# Fitting a minibinder to a Knr4/Smi1-like domain-containing protein

On this Knr4/Smi1-like domain-containing protein, the binder covers strands and loops bearing acidic side chains, a stretch of small and nonpolar residues, and a helical edge with exposed tyrosines. The 67-residue minibinder lays two helices across this surface. All structures and binding outcomes here are computed predictions, with no affinity measurements behind them.

Target sequence: MNKEEIRKNIHELEERLNIIFPQLYIDFLSEINDGDVFEIDNSGVSLYSYSDLEERNRTYQIRDYEPNYFMIGQDGDLGYFINTSNPKDNSIYSNDLGALGSLEMKKESASIFDFIGKTW

Starting binder: MPSPAERRRRRKLERAIRQVRRALRRFGAMMAGFEAAGEAGSPLARRIRRRFYPVLRPPIEDVLEAL

Predicted complex (target, then binder):
């Protein structure tokens, strides 16, 4: 599947979910092939491809616990999120999946690219 | 020699197992931290404890699917 097809599928996902992904996250996500997982070197972090996002968000019930965020990856029981209530916020957030709704999100990085490229 | 499909399944299995291991280790460290701070009975600690199985179930199901 080429990048243009992936971008089309990402936009269809946004329409289906009635959300707008931050632009830098779309840029990153368009580089991941369907069904692949991006694993950040020297970490336990796995970032999902576009085709896994809806299922993971449904399975962890993110809409119920954190309606203003969207889960994009995890490291075991630590989840990683984007802010979907403000499309201009490119930041990456984290939270313990067992504490959703009870603990505020922690801002990890100003963008997905800063997040991937930091010292791990 | 394993097929491309078998290699993909093995990678998925290994990733899922790693995610389970990491969750178990972090949960254990977190509970020990609450205990050391005298906060094992705190609302947050109790919530994390109650929710741990639901949080762990998806990567466990990924392991089972990849077998």

Each trial mutates the working design, meaning the best binder so far.

## The central acidic loop and the helical edge

Does p.Gln19Asn with p.Glu61Gln strengthen the binder's hold? No, predicted binding is far weaker. Binder Gln19 hydrogen-bonds to target Ser46 and the backbones of Gly44 and Gly76; the shorter asparagine reaches only Gly76. Binder Val55 also loses its backbone bond to target Tyr60. Lost reach is a plausible cause, but position 61 may contribute despite making no steady contact.

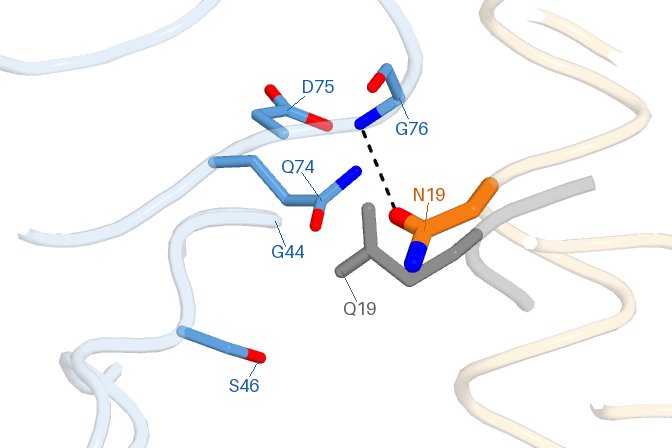
The p.Gln19Asn site near target Gly44, Ser46 and Gly76, with the old side chain gray, the new one orange and target residues blue. In every panel, a dashed line is a polar contact in that particular model; the text follows the consensus of the predictions, so the two can differ.

How does p.Pro58Ile affect the bound state? The modelled complex is greatly destabilised. Binder Pro58 rests against target Thr59 and Tyr60, whereas the isoleucine variant cannot be placed reliably. Its side chain may be too bulky here.

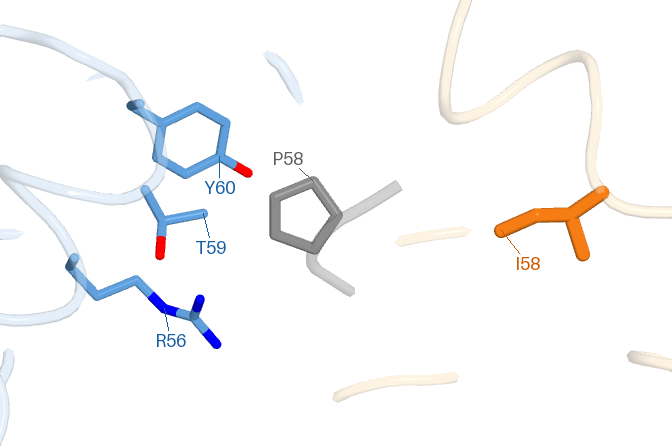
The p.Pro58Ile variant laid onto the earlier pose, beside target Arg56, Thr59 and Tyr60.

Is it true that p.Pro54Gln makes a weaker binder? No, predicted binding is stronger, and Gln54 enters the working design. The proline only grazes target Tyr60 and the glutamine has no steady partner, so contacts do not explain the gain. Replacing proline may help the helix form.

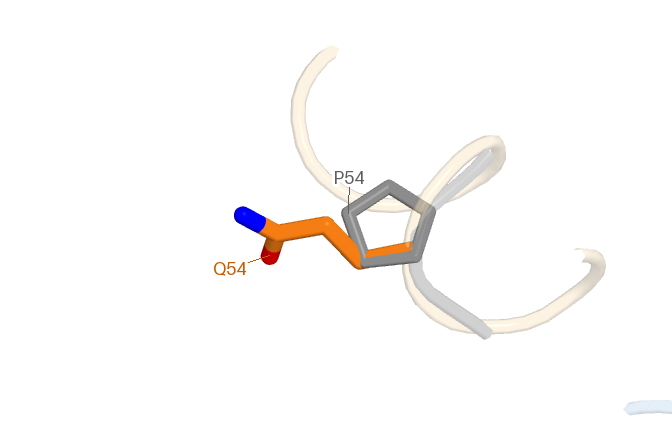
The p.Pro54Gln site, with no target residue close enough to draw.

Following p.Arg22His, how does the binder compare with the working design? It is predicted to bind far worse. Histidine still touches target Gly44, but the salt bridge to target Asp75 becomes a hydrogen bond, and binder Leu44 leaves target Leu103. A shorter, mostly neutral side chain probably serves the aspartate poorly.

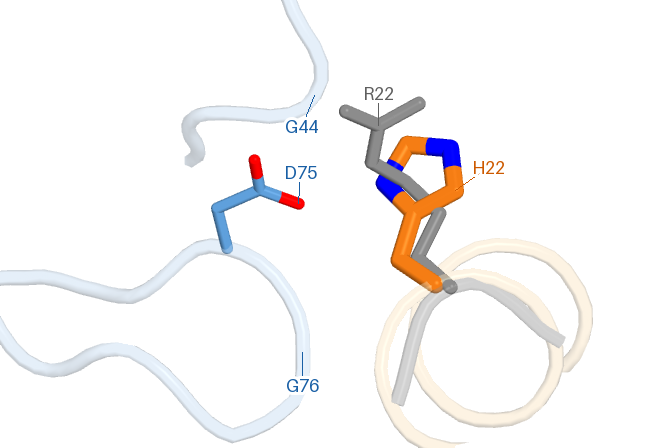
The p.Arg22His site beside target Gly44, Asp75 and Gly76.

Would p.Arg22Lys with p.Ile48Gly be worth keeping? No, computed binding declines sharply, and no dependable pose emerges. Beforehand, binder Arg22 pairs with target Asp75 and binder Ile48 covers target Ala99. Glycine removes that nonpolar side chain and may loosen the helix, though either mutation could do harm.

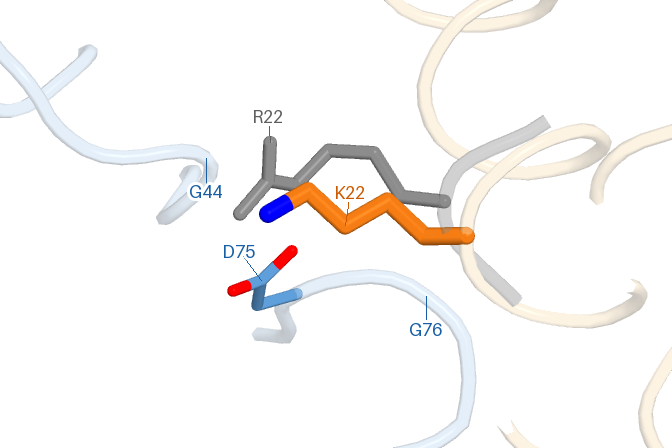
The p.Arg22Lys site near target Gly44, Asp75 and Gly76.

Suppose you might order p.Arg22Leu with p.Arg26Lys: does it bind better or worse? Far worse, by prediction, with its placement uncertain. Leucine cannot form a salt bridge with target Asp75, and lysine may not span target Asp77 and Asp96 as the broad tip of binder Arg26 does. Their effects cannot be separated.

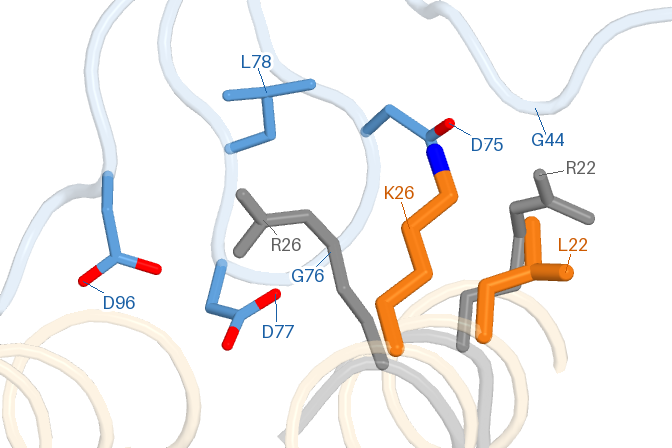
The p.Arg22Leu and p.Arg26Lys variant laid onto the earlier pose, near target Asp75, Asp77 and Asp96.

Does p.Arg22Lys alone tighten the hold? No, predicted binding is much weaker. Lysine keeps the contact with target Gly44 and the salt bridge to Asp75, but binder Gln19 loses its bond to the target's Gly44 backbone. Charge alone seems insufficient in this setting.

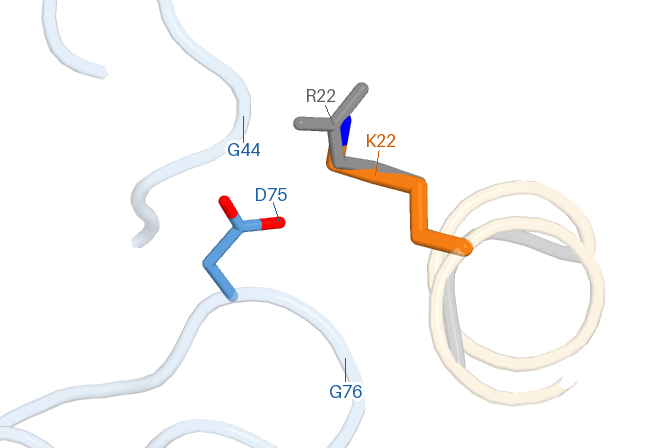
The p.Arg22Lys mutation with target Gly44, Asp75 and Gly76.

What does p.Pro58Val do to the bound state? It stabilises the modelled complex, and Val58 is carried forward. Like proline, valine lies against target Thr59 and Tyr60. It may supply a backbone amide hydrogen for the helix while fitting where the larger isoleucine does not, although the isoleucine trial also lacks binder Gln54.

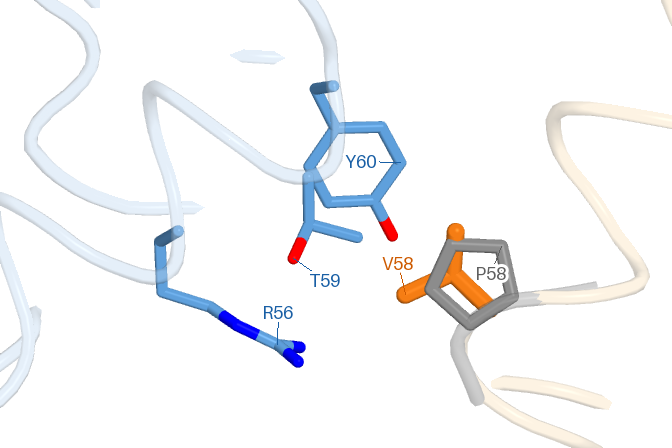
The p.Pro58Val site beside target Arg56, Thr59 and Tyr60.

## The flanks and the acidic centre

Is it true that p.Arg18Asn with p.Arg47Tyr weakens the binder? Yes, predicted binding falls steeply. Binder position 18 loses its salt bridge to target Glu39, and binder Gln19 its bond to target Ser46. Tyrosine keeps the bond to the target's Leu100 backbone and touches Ala99, but no longer hydrogen-bonds to Ser102. Polar losses on either flank could be responsible.

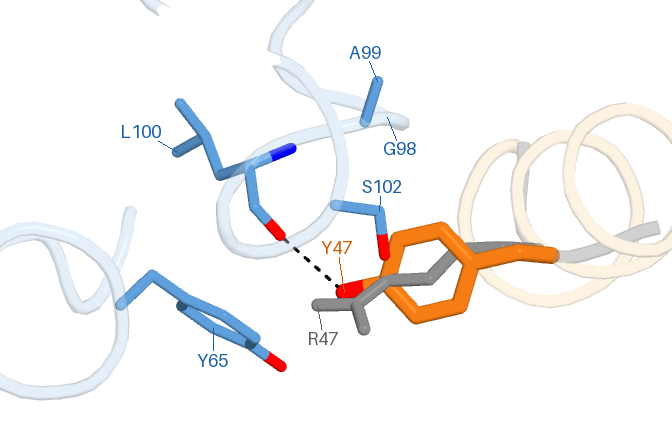
The p.Arg47Tyr site near target Ala99, Leu100 and Ser102.

After p.Phe27Gln, how does the binder measure up to the working design? Its computed binding is much worse. Both side chains merely brush target Asp77, so contacts leave this unexplained. The ring may support the binder's own fold.

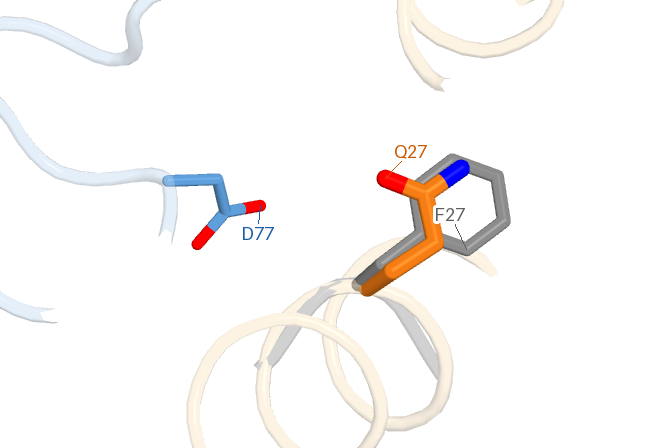
The p.Phe27Gln site beside target Asp77.

With binder Val58 now present, would p.Arg22Lys be worth adopting? No, predicted binding again declines sharply. The salt bridge to target Asp75 survives, but the packing against target Gly44 and Asp75 goes, as does the bond from binder Gln19 to target Ser46. Lysine seems to seat this region differently.

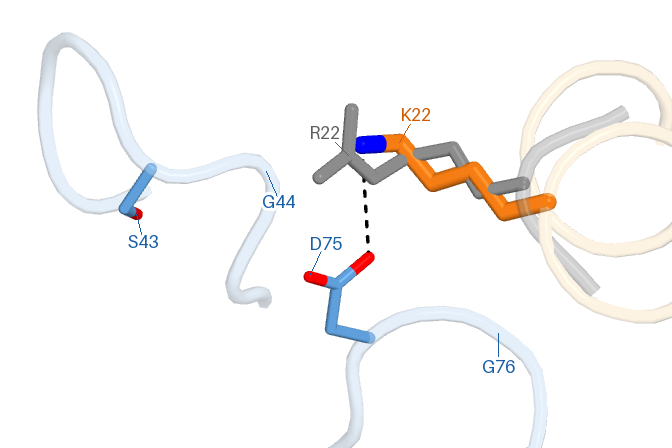
The p.Arg22Lys site among target Ser43, Gly44, Asp75 and Gly76.

If you ordered p.Arg47Glu, should you expect better or worse binding? Worse; predicted binding drops. Binder Arg47 hydrogen-bonds to target Ser102 and the Leu100 backbone, while glutamate only skims target Gly98 and Ser102. Its shorter reach and inability to donate hydrogen bonds probably contribute.

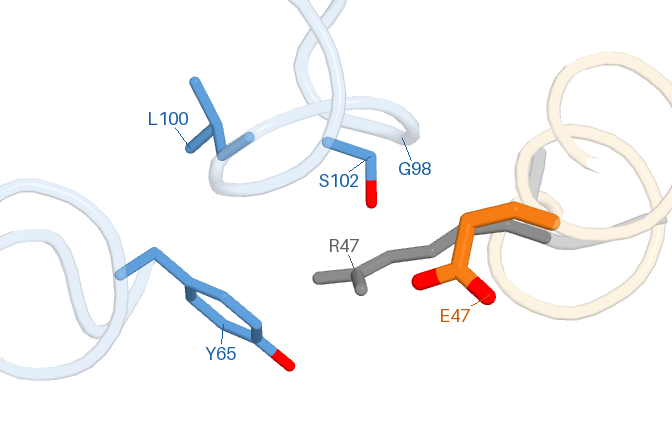
The p.Arg47Glu site near target Gly98, Leu100 and Ser102.

Does p.Leu44Phe strengthen the grip on the target? No, modelled binding is far weaker. Binder Leu44 nestles against target Leu103, but the variant has no trustworthy pose. A larger, rigid ring may not fit this nonpolar contact.

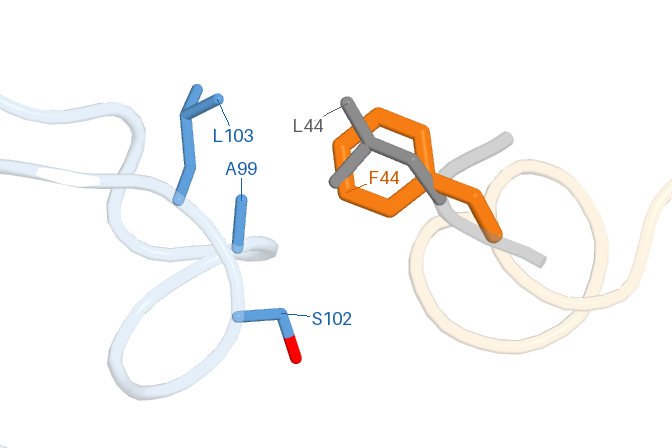
The p.Leu44Phe site beside target Ala99, Ser102 and Leu103.

How would you describe the effect of p.Arg15Glu with p.Ile48Val on the bound state? It is strongly destabilised in the prediction. Binder Arg15 lies on target Val37 and pairs with Glu39; glutamate bonds to target Ser46 but brings like charge near Glu39. Valine still covers target Ala99, so repulsion is the likelier cause, though neither mutation is tested alone.

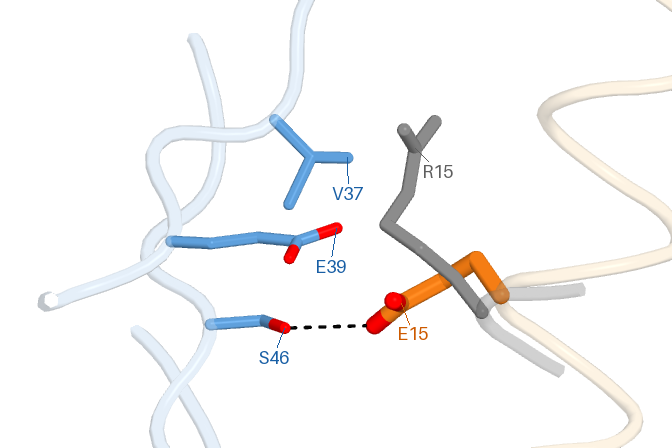
The p.Arg15Glu site near target Val37, Glu39 and Ser46.

Is it true that p.Arg15Tyr with p.Arg47Tyr gives a weaker binder? Yes, it is predicted to be much weaker. Binder Tyr15 still touches target Val37 and bonds to Gln74, but forfeits the Glu39 salt bridge. Hydrogen bonds from binder positions 47 and 19 to target Ser102 and Ser46, respectively, also disappear. The new aromatic contacts apparently cannot compensate.

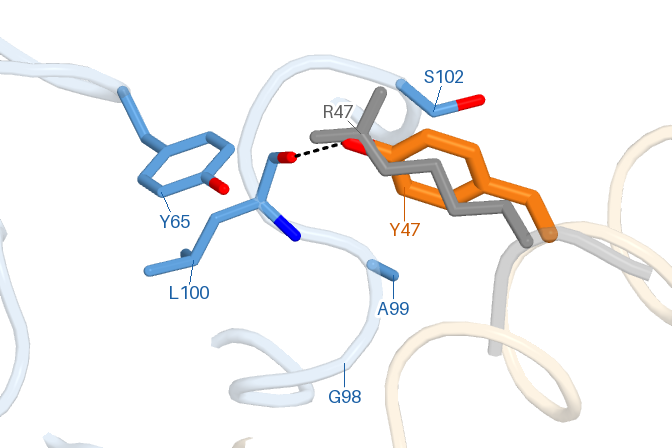
The p.Arg47Tyr site with target Gly98, Ala99, Leu100 and Ser102.

Following p.Phe27Ile, how does binding compare with the working design? It is computed to be far worse, and the pose is unreliable. Binder Phe27 hardly reaches target Asp77, yet polar and nonpolar replacements both fare badly, suggesting a structural role for its shape.

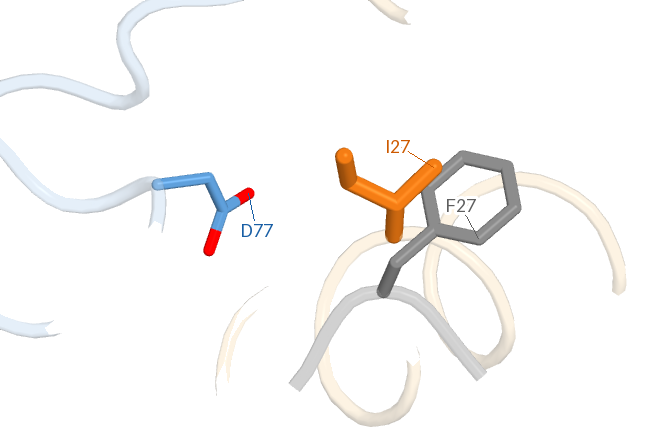
The p.Phe27Ile site beside target Asp77.

## The acidic loop and the binder's second helix

Would p.Arg22Lys with p.Pro59Leu be worth keeping? Yes, predicted binding improves, and both join the working design. Lysine retains the salt bridge to target Asp75. Where proline grazes only target Tyr60, leucine also brushes Gln74 and Gly76. Binder Gln54 gains a hydrogen bond to target Tyr65, although those to target Ser46 and the Leu100 backbone are lost. Since lysine alone harms the same design, leucine makes the difference, perhaps by relaxing the helix. It is untested alongside binder Arg22.

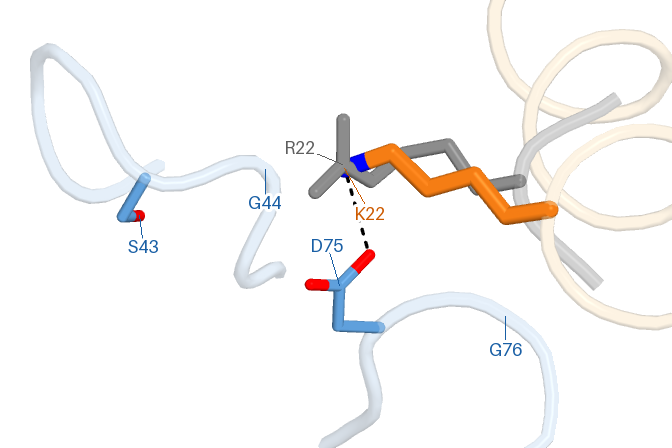
The p.Arg22Lys mutation near target Ser43, Gly44, Asp75 and Gly76.

Before ordering p.Arg46Val, would you expect better or worse binding? Neither; the prediction is about the same, and the working design stands. Neither side chain steadily touches the target, which fits that result.

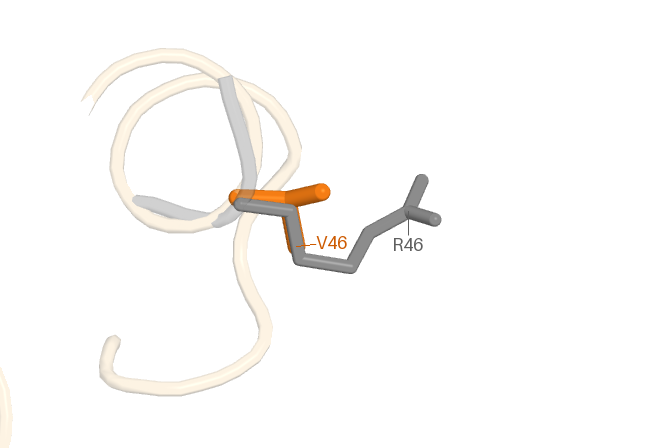
The p.Arg46Val site, with no target residue close enough to draw.

## The whole interface

The best design carries p.Arg22Lys, p.Pro54Gln, p.Pro58Val and p.Pro59Leu. Its interface is modelled with confidence, and it is predicted to bind far better than the starting binder.

Final binder: MPSPAERRRRRKLERAIRQVRKALRRFGAMMAGFEAAGEAGSPLARRIRRRFYQVLRVLIEDVLEAL

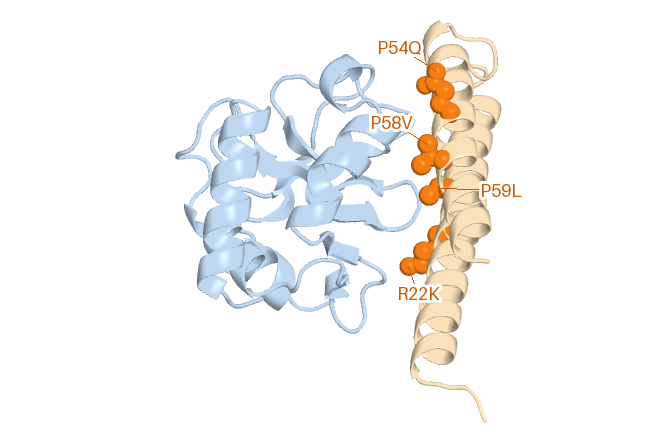
The final complex, with the target pale blue, the binder pale orange and side chains that differ from the start as orange spheres.

Along the binder's first helix, the predictions favor positive side chains facing the target's acids: Arg15 at target Glu39, Arg26 at target Asp77 and Asp96, and position 22 at target Asp75. Lysine succeeds there only alongside binder Leu59; otherwise arginine is preferred. They also favor keeping binder Gln19, which reaches the target's Gly76 backbone, and binder Phe27.

Along the second helix, they favor moderately sized nonpolar side chains: binder Leu44, Ile48, Val55 and Val58 meet target Leu103, Ala99, Leu97 and Tyr60, respectively. Around them, binder Arg51 bonds to the target backbone and binder Asp62 pairs with target Arg56, though neither is varied here.

Every predicted gain includes replacing a proline in that helix, but the replacement matters. The predictions argue against isoleucine at binder position 58, phenylalanine at 44, glutamate at 47, and combinations that strip positive charge from beside the target's acids.